User: The target is the anti-sigma F factor antagonist from Eubacteriales: MQLKFNVEDGCLIVEMHGELDHHSAEGVRIKVDNKIEELGVNKLIFDFTGVNFMDSSGIGVIIGRYKKLKDYDGKVAVVNLKPQIKKIFELSGLFKILNEYKTVQEALLSL
The starting binder is a nanobody, numbered sequentially along its chain: QVQLQESGGGLVQAGGSLRLSCAASGNISDIHFFGWYRQAPGKEREFVAAIFDDDLKIYADSVKGRFTISRDNAKNTVYLQMNSLKPEDTAVYYCASDTTPYWGQGTQVTVSS

The predicted pose of the binder on its target:
């Protein structure tokens, strides 16, 4: 799993490339948390363009960041979900607490 | 391998209550959430509620405030307490987890007006 960080309009954008699974989840968590602390942001966009596989360990990364930012009135969005990954979000009910957008730009306008 | 078994369905009058159970057995150590889902005749299966290993609970809007999901870790059982039942709650109810890729037989809930 490779991460690229961008900041736009006070949002931390996390571009992810690879698989978000039990092997990569802890590393993603640590790097994202460090970046949130470094920048002091409370809005987070996960960009799934480069993610073709995610298991339920990946759910834990997303929930953990949601709970972390919720304490600071923050928001978490997900964008560019492929159909097989979107089904995991639907099955877990996460769209009831997270926003999905088609693109990073749409998420930036709506957060 | 995880096995899930639904129970507790039945026939109930509108305004009544039921409690569904989802008993889990097998290797449950990798489960991050359990969910309840329902399917009415001629409709697609829809999300009802989920409970996560850290006790986060998520509900569909149509059941929020009326249904409560809970978990008894000692019994490896997940419950769905359904109160103020309406005829539109009539469906087969299924439980599943993030590691069970298939649906069981479910338990029928029928709410008469």
């Amino acid at each position: 799993m490779q991460l690229k960080f961008n900041v736009e309009d006070g949002c931390l954008i996390v571009e992810m490339h690879g698989e978000l699974d039990h092997h990569s989840a802890e590393g993603v968590r640590i790097k994202v948390d460090n970046k949130i602390e470094e920048l002091g942001v409370n809005k987070l966009i996960f960009d799934f363009t480069g993610v073709n596989f995610m298991d339920s360990s990946g759910i834990g990364v997303i929930i953990g960041r949601y709970k972390k930012l919720k304490d600071y009135d923050g928001k978490v969005a997900v964008v560019n979900l492929k159909p097989q990954i979107k089904k995991i979000f639907e099955l877990s009910g996460l769209f009831k607490i997270l926003n999905e957008y088609k693109t990073v730009q749409e998420a930036l306008l709506s957060l | 391998q995880v096995q899930l078994q639904e129970s507790g369905g039945g026939l109930v009058q509108a305004g009544g209550s039921l409690r569904l159970s989802c008993a889990a057995s097998g290797n449950i150590s990798d489960i991050h959430f359990f969910g309840w889902y329902r399917q009415a005749p001629g409709k697609e299966r829809e999300f009802v509620a989920a409970i996560f290993d850290d006790d986060l609970k998520i509900y569909a809007d149509s059941v929020k405030g009326r249904f409560t999901i809970s978990r008894d870790n000692a019994k490896n059982t997940v419950y769905l307490q359904m109160n103020s039942l309406k005829p539109e709650d009539t469906a087969v109810y299924y439980c599943a987890s993030d590691t069970t890729p298939y649906w069981g037989q479910g338990t029928q809930v029928t709410v008469s007006s």
How does it sit on the target?

Expert: Every structure and outcome here reflects a computed view of the interface, not a laboratory measurement. The site is mostly helical. In the binder's CDR1, H32 rests on target S56, and F33 on L91 and S92. In CDR2, F52 meets target I63 and S92, D54 forms a salt bridge with K67, and I58 lies against G93, L94, K96 and I97. In CDR3, D98 hydrogen-bonds to target S56. Framework Y37 and W103 touch target L91, with Y37 hydrogen-bonding to its backbone, while framework F47 covers target S92, G93 and K96.

User: How does H32E/F33L, replacing the CDR1 residues on target S56, L91 and S92, alter the interaction?

Expert: The predicted interaction is greatly diminished, and no reliable pose emerges. Two rings disappear and a charge arrives together, so neither mutation can take the blame alone. The start remains the working design.

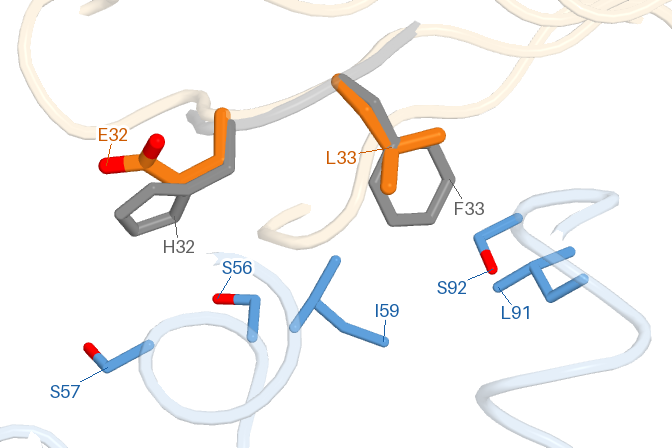
H32E/F33L laid onto the earlier pose, with old side chains gray, new ones orange and target S56, S57, I59, L91 and S92 blue. Each close-up shows one of several predicted models, with close polar atoms joined by dashes; the text counts only contacts that most of the models share.

User: In CDR2, A50 grazes target S92, and F52 touches I63 and S92. Which way does binding move with A50K/F52L?

Expert: Sharply downward, in the prediction. The binder cannot be placed with confidence. A long, charged lysine may not fit where alanine sits, and leucine may cover the target less well than a ring.

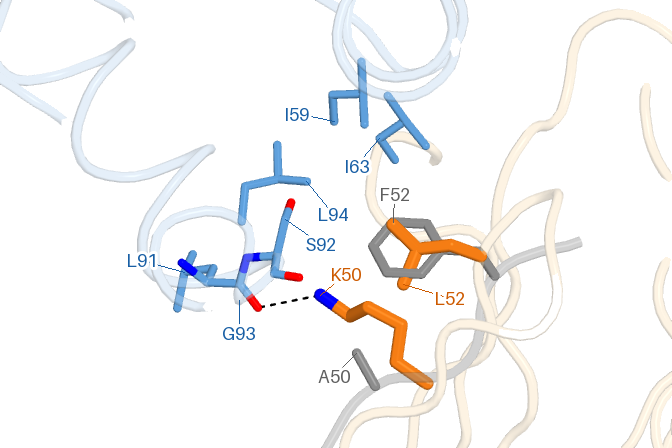
A50K/F52L beside target I59, I63, S92 and L94.

User: H32Y/D98Y changes both residues that rest on target S56. Relative to the working design, would it be expected to raise or lower binding?

Expert: It is predicted to lower it. There is no dependable pose to inspect, but two bulky tyrosines might crowd that small serine.

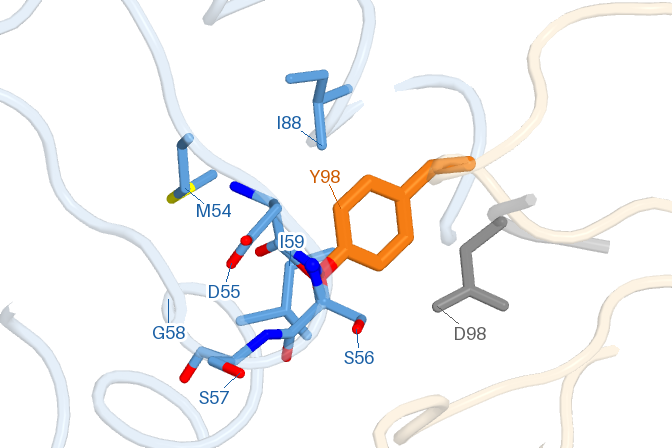
D98Y near target D55, S56, I59 and I88.

User: F33 lies on target L91 and S92, while L56 in CDR2 just brushes I63 and I97. Does F33G/L56V make the binder stickier?

Expert: No, it is predicted to be far less sticky, with its placement uncertain. Both side chains shrink, and glycine may also loosen CDR1.

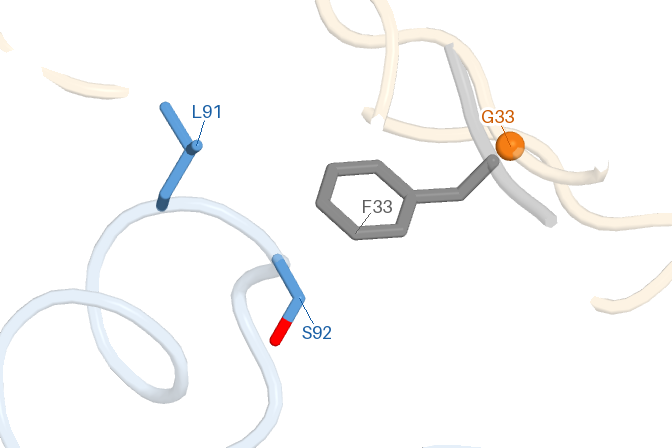
F33G laid onto the earlier pose, beside target L91 and S92.

User: What would you expect from D98I, which gives up the CDR3 hydrogen bond to target S56?

Expert: Expect much stronger binding, probably. I98 sits against target S92. Binder F33 shifts its contacts from target L91 and S92 to S56 and I59, F52 gains target L94, and D54 loses its salt bridge to K67. Burying aspartate near such a hydrophobic surface may cost more than its hydrogen bond repays. D98I enters the working design.

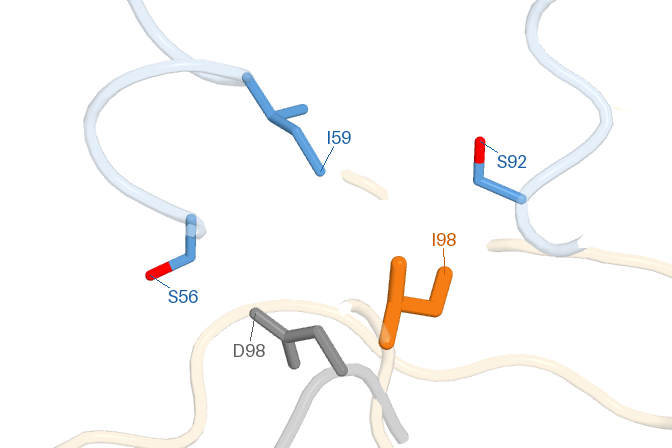
D98I with target S56, I59 and S92.

User: Suppose the next step is I58Y/T99N. I58 touches target G93, L94, K96 and I97, and T99 in CDR3 touches D55 and I59. What happens to binding?

Expert: Predicted binding decreases steeply, leaving no trustworthy pose. Tyrosine could be too large for the space isoleucine fills, and asparagine could be too polar beside target I59.

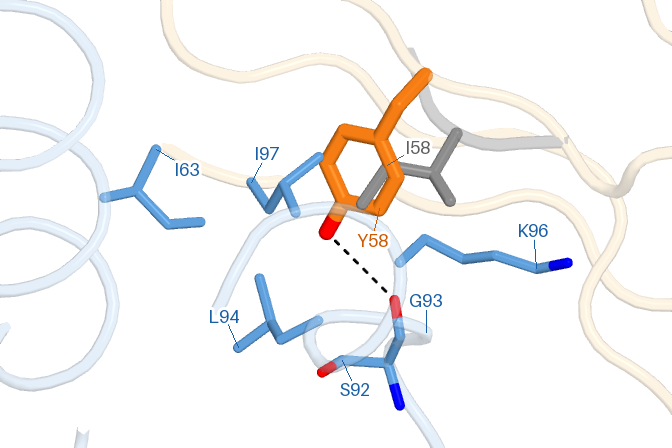
I58Y among target G93, L94, K96 and I97.

User: Binder L56 now rests on target I63 and I97. How does L56Q alter the interaction?

Expert: The modelled interaction is greatly diminished, and the binder finds no clear position. Glutamine is close to leucine in size but polar, so this single mutation suggests that the two target isoleucines favor a hydrophobic partner.

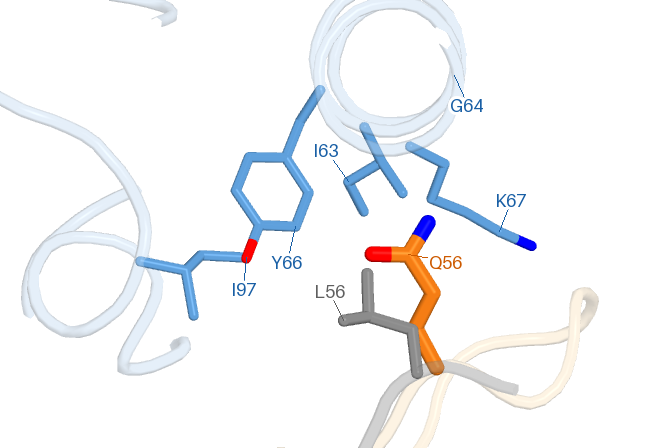
L56Q laid onto the earlier pose, near target I63, Y66, K67 and I97.

User: D30 in CDR1 skims target S56, and F52 contacts I59, I63, S92 and L94. In which direction does D30T/F52I take binding?

Expert: Downward: computed binding deteriorates badly, with no convincing arrangement. Position 52 is more deeply involved, making the lost ring the likelier cause, though this step does not isolate it.

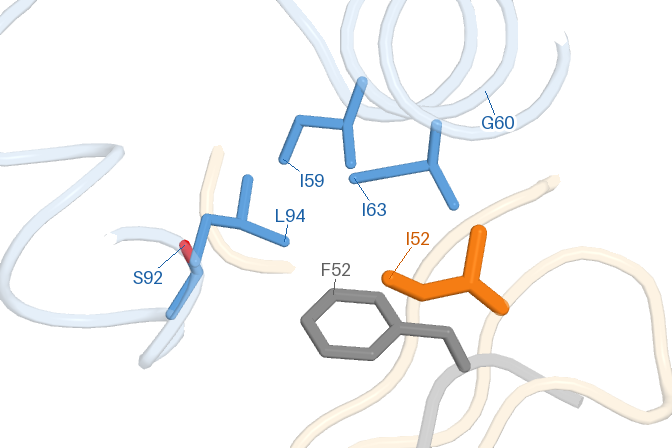
F52I facing target I59, I63, S92 and L94.

User: F52D/D53N replaces that same ring and its CDR2 neighbor, which has a salt bridge to target K67. Is it predicted to raise or lower binding?

Expert: Lower it greatly, according to the prediction. The pose is unresolved, but aspartate would bring charge to a hydrophobic patch, and neutral asparagine cannot keep the salt bridge.

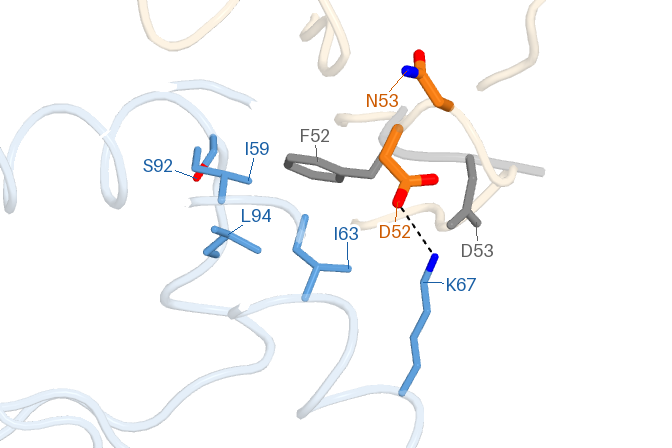
F52D/D53N with target I59, I63, K67 and L94.

User: H32 now only grazes target S56, while L56 lies on I63 and I97. Does H32D/L56F make the binder stickier?

Expert: Yes, it is predicted to be stickier. D32 settles against target S56, and F56 keeps I63 and I97 while reaching Y66 and K67. Binder F52 loses target L94, and D53 loses its salt bridge. The broader hydrophobic face at 56 plausibly helps, although D32 may contribute too. Both mutations join D98I in the working design.

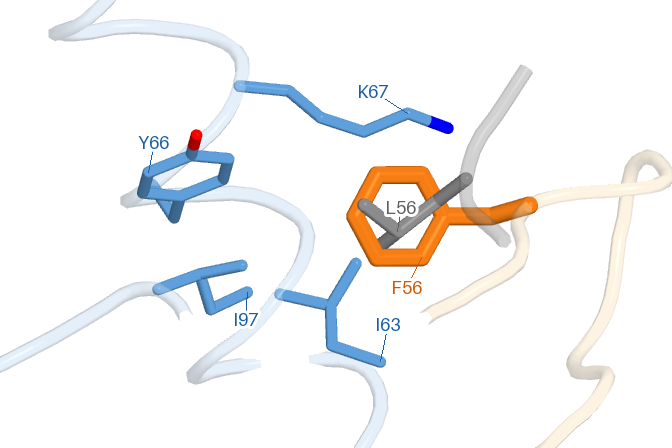
L56F beside target I63, Y66, K67 and I97.

User: What would you expect from F52I/T99S? F52 currently touches target I59, I63 and S92, and T99 touches D55 and I59.

Expert: Expect far weaker binding. No pose is firm enough to show new contacts. Both mutations trim nonpolar surface next to target I59, removing a ring and a methyl group, which may leave it poorly covered.

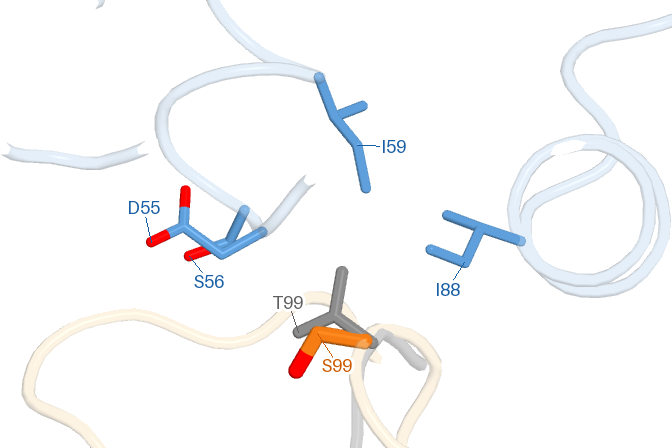
T99S near target D55, S56, I59 and I88.

User: F56 spans target I63, Y66, K67 and I97, and P101 in CDR3 touches L91. What happens with F56I/P101F?

Expert: Modelled binding decreases. I56 retains only target I63 and Y66, while F101 still meets L91. Binder F47 loses target K96, and W103 loses L91. In return, F52 regains target L94, and binder D53 and D55 form salt bridges with K67. Those gains apparently do not offset the lost packing.

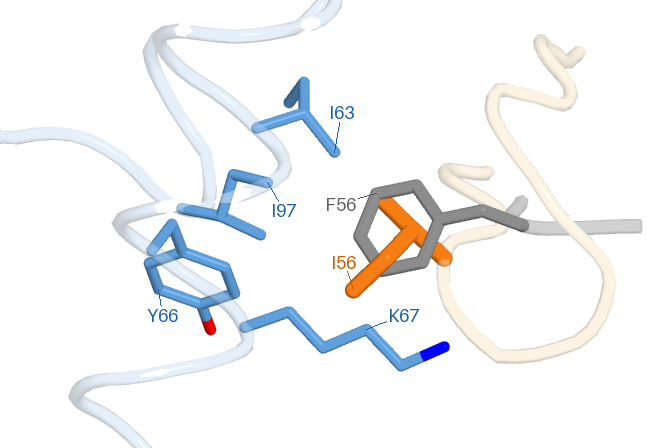
F56I against target I63, Y66, K67 and I97.

User: How does F33P/T99I alter the interaction? F33 rests on target S56 and I59, and T99 on D55 and I59.

Expert: The predicted interaction is enhanced. P33 hardly reaches target S56 and I59, but I99 keeps D55 and I59 and adds I88. Binder I98 also gains target I88, A50 gains S92 and F52 gains L94, while D32 leaves S56. Isoleucine probably suits this nonpolar patch better than threonine, and proline may stiffen CDR1, but their effects cannot be separated. The working design takes both.

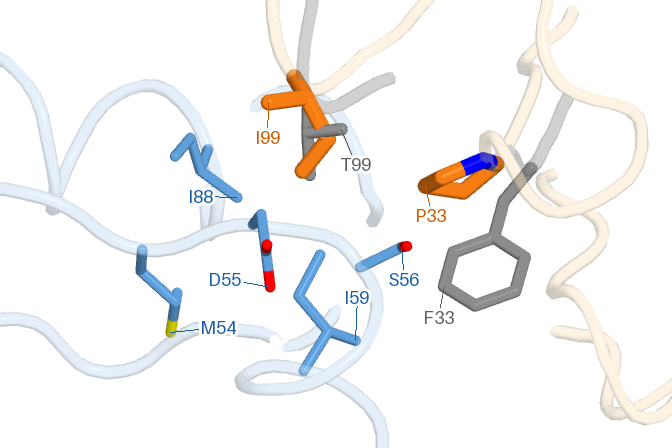
F33P/T99I with target D55, S56, I59 and I88.

User: With F52 again on target I59, I63, S92 and L94, which way does binding go for F52I alone?

Expert: Downward: predicted binding deteriorates. I52 holds target I59 and I63 but not S92 or L94. Although P33 gains target S56, F56 loses Y66, and I58 loses K96 and I97. The ring seems to bridge two helical stretches of the target and help seat its CDR2 neighbors, which a shorter, branched side chain does less well.

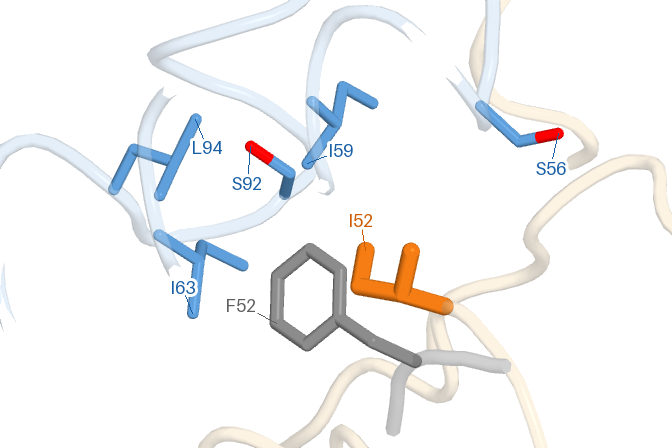
F52I among target S56, I59, I63, S92 and L94.

User: F56R replaces the ring on target I63, Y66, K67 and I97. Would it be expected to raise or lower binding?

Expert: It is expected to lower it greatly. The pose shifts, with R56 touching target I63 and hydrogen-bonding to the backbone of G60. Binder F52 loses target L94, and I58 loses K96 and I97. A charged side chain appears ill suited to this patch, even when it finds a hydrogen bond.

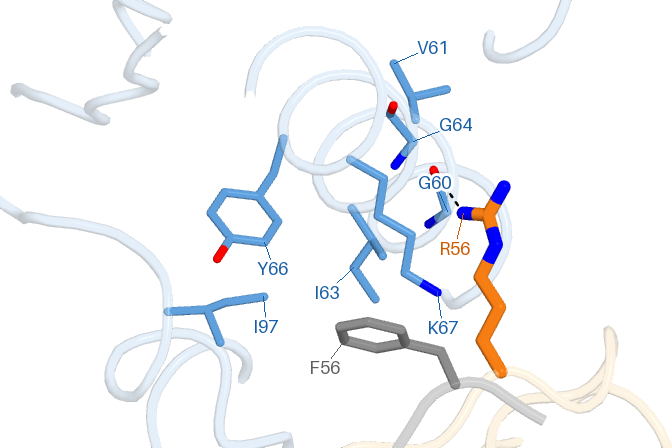
F56R near target G60, I63, Y66, K67 and I97.

User: Y59 in CDR2 makes only glancing contact with target K96. Does Y59N make the binder stickier?

Expert: No, it is predicted to be about equally sticky. N59 likewise just brushes target K96, so this position probably contributes little. The working design keeps Y59.

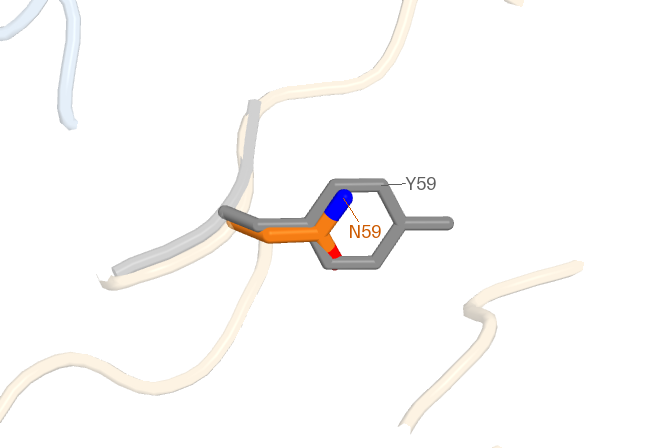
Y59N, with no target residue close enough to be drawn.

User: What would you expect from F56Y, adding a hydroxyl to the ring on target I63, Y66, K67 and I97?

Expert: Expect roughly unchanged binding. Y56 touches target I63, K67 and I97, though no longer Y66. The shared aromatic face seems to do the work, with no evident benefit from the hydroxyl. F56 stays.

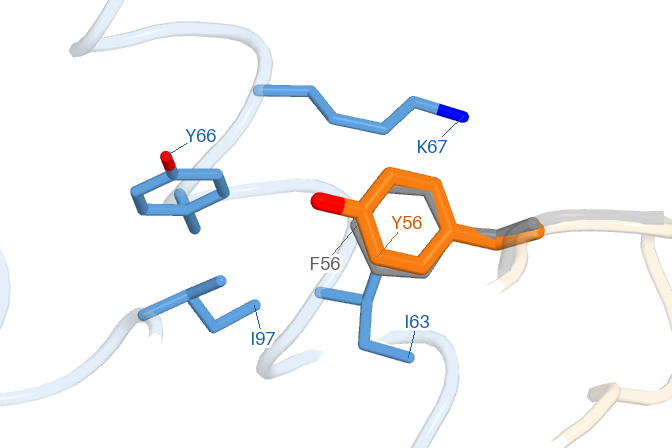
F56Y beside target I63, Y66, K67 and I97.

User: Which design comes out best overall?

Expert: The one carrying H32D/F33P/L56F/D98I/T99I: QVQLQESGGGLVQAGGSLRLSCAASGNISDIDPFGWYRQAPGKEREFVAAIFDDDFKIYADSVKGRFTISRDNAKNTVYLQMNSLKPEDTAVYYCASIITPYWGQGTQVTVSS
It is predicted to bind far better than the start, and its interface is modelled with confidence.

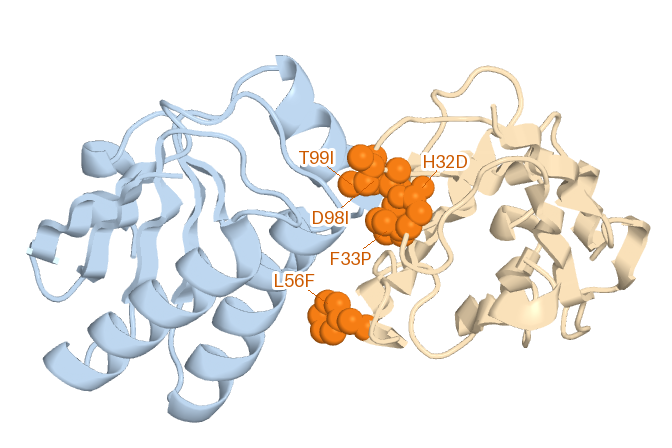
The whole final complex, with the target pale blue, the binder pale orange and side chains that differ from the start as orange spheres.

User: What does this target want from a binder?

Expert: The predictions favor hydrophobic coverage of its helices. In CDR2, that means phenylalanine at 52 across target I59, I63, S92 and L94, and phenylalanine or tyrosine at 56 against I63, K67 and I97. In CDR3, they favor isoleucine at 98, on target I88, L91 and S92, and at 99, on D55, I59 and I88, though I99 is only seen together with P33.

The favored design also keeps a small A50, I58 against target G93, L94, K96 and I97, and a salt bridge from D54 to target K67. Binder Y37, P101 and W103 gather around target L91, with F47 on S92, G93 and K96. Rings appear dispensable at binder positions 33 and 59 in this design.

The predictions argue against giving up the ring at 52, putting glutamine or arginine at 56, or keeping aspartate at 98. Paired mutations suggest, less firmly, avoiding lysine at 50, tyrosine at 58 or 98, and small polar residues at 99. In these models, an added salt bridge or hydrogen bond does not make up for lost hydrophobic packing.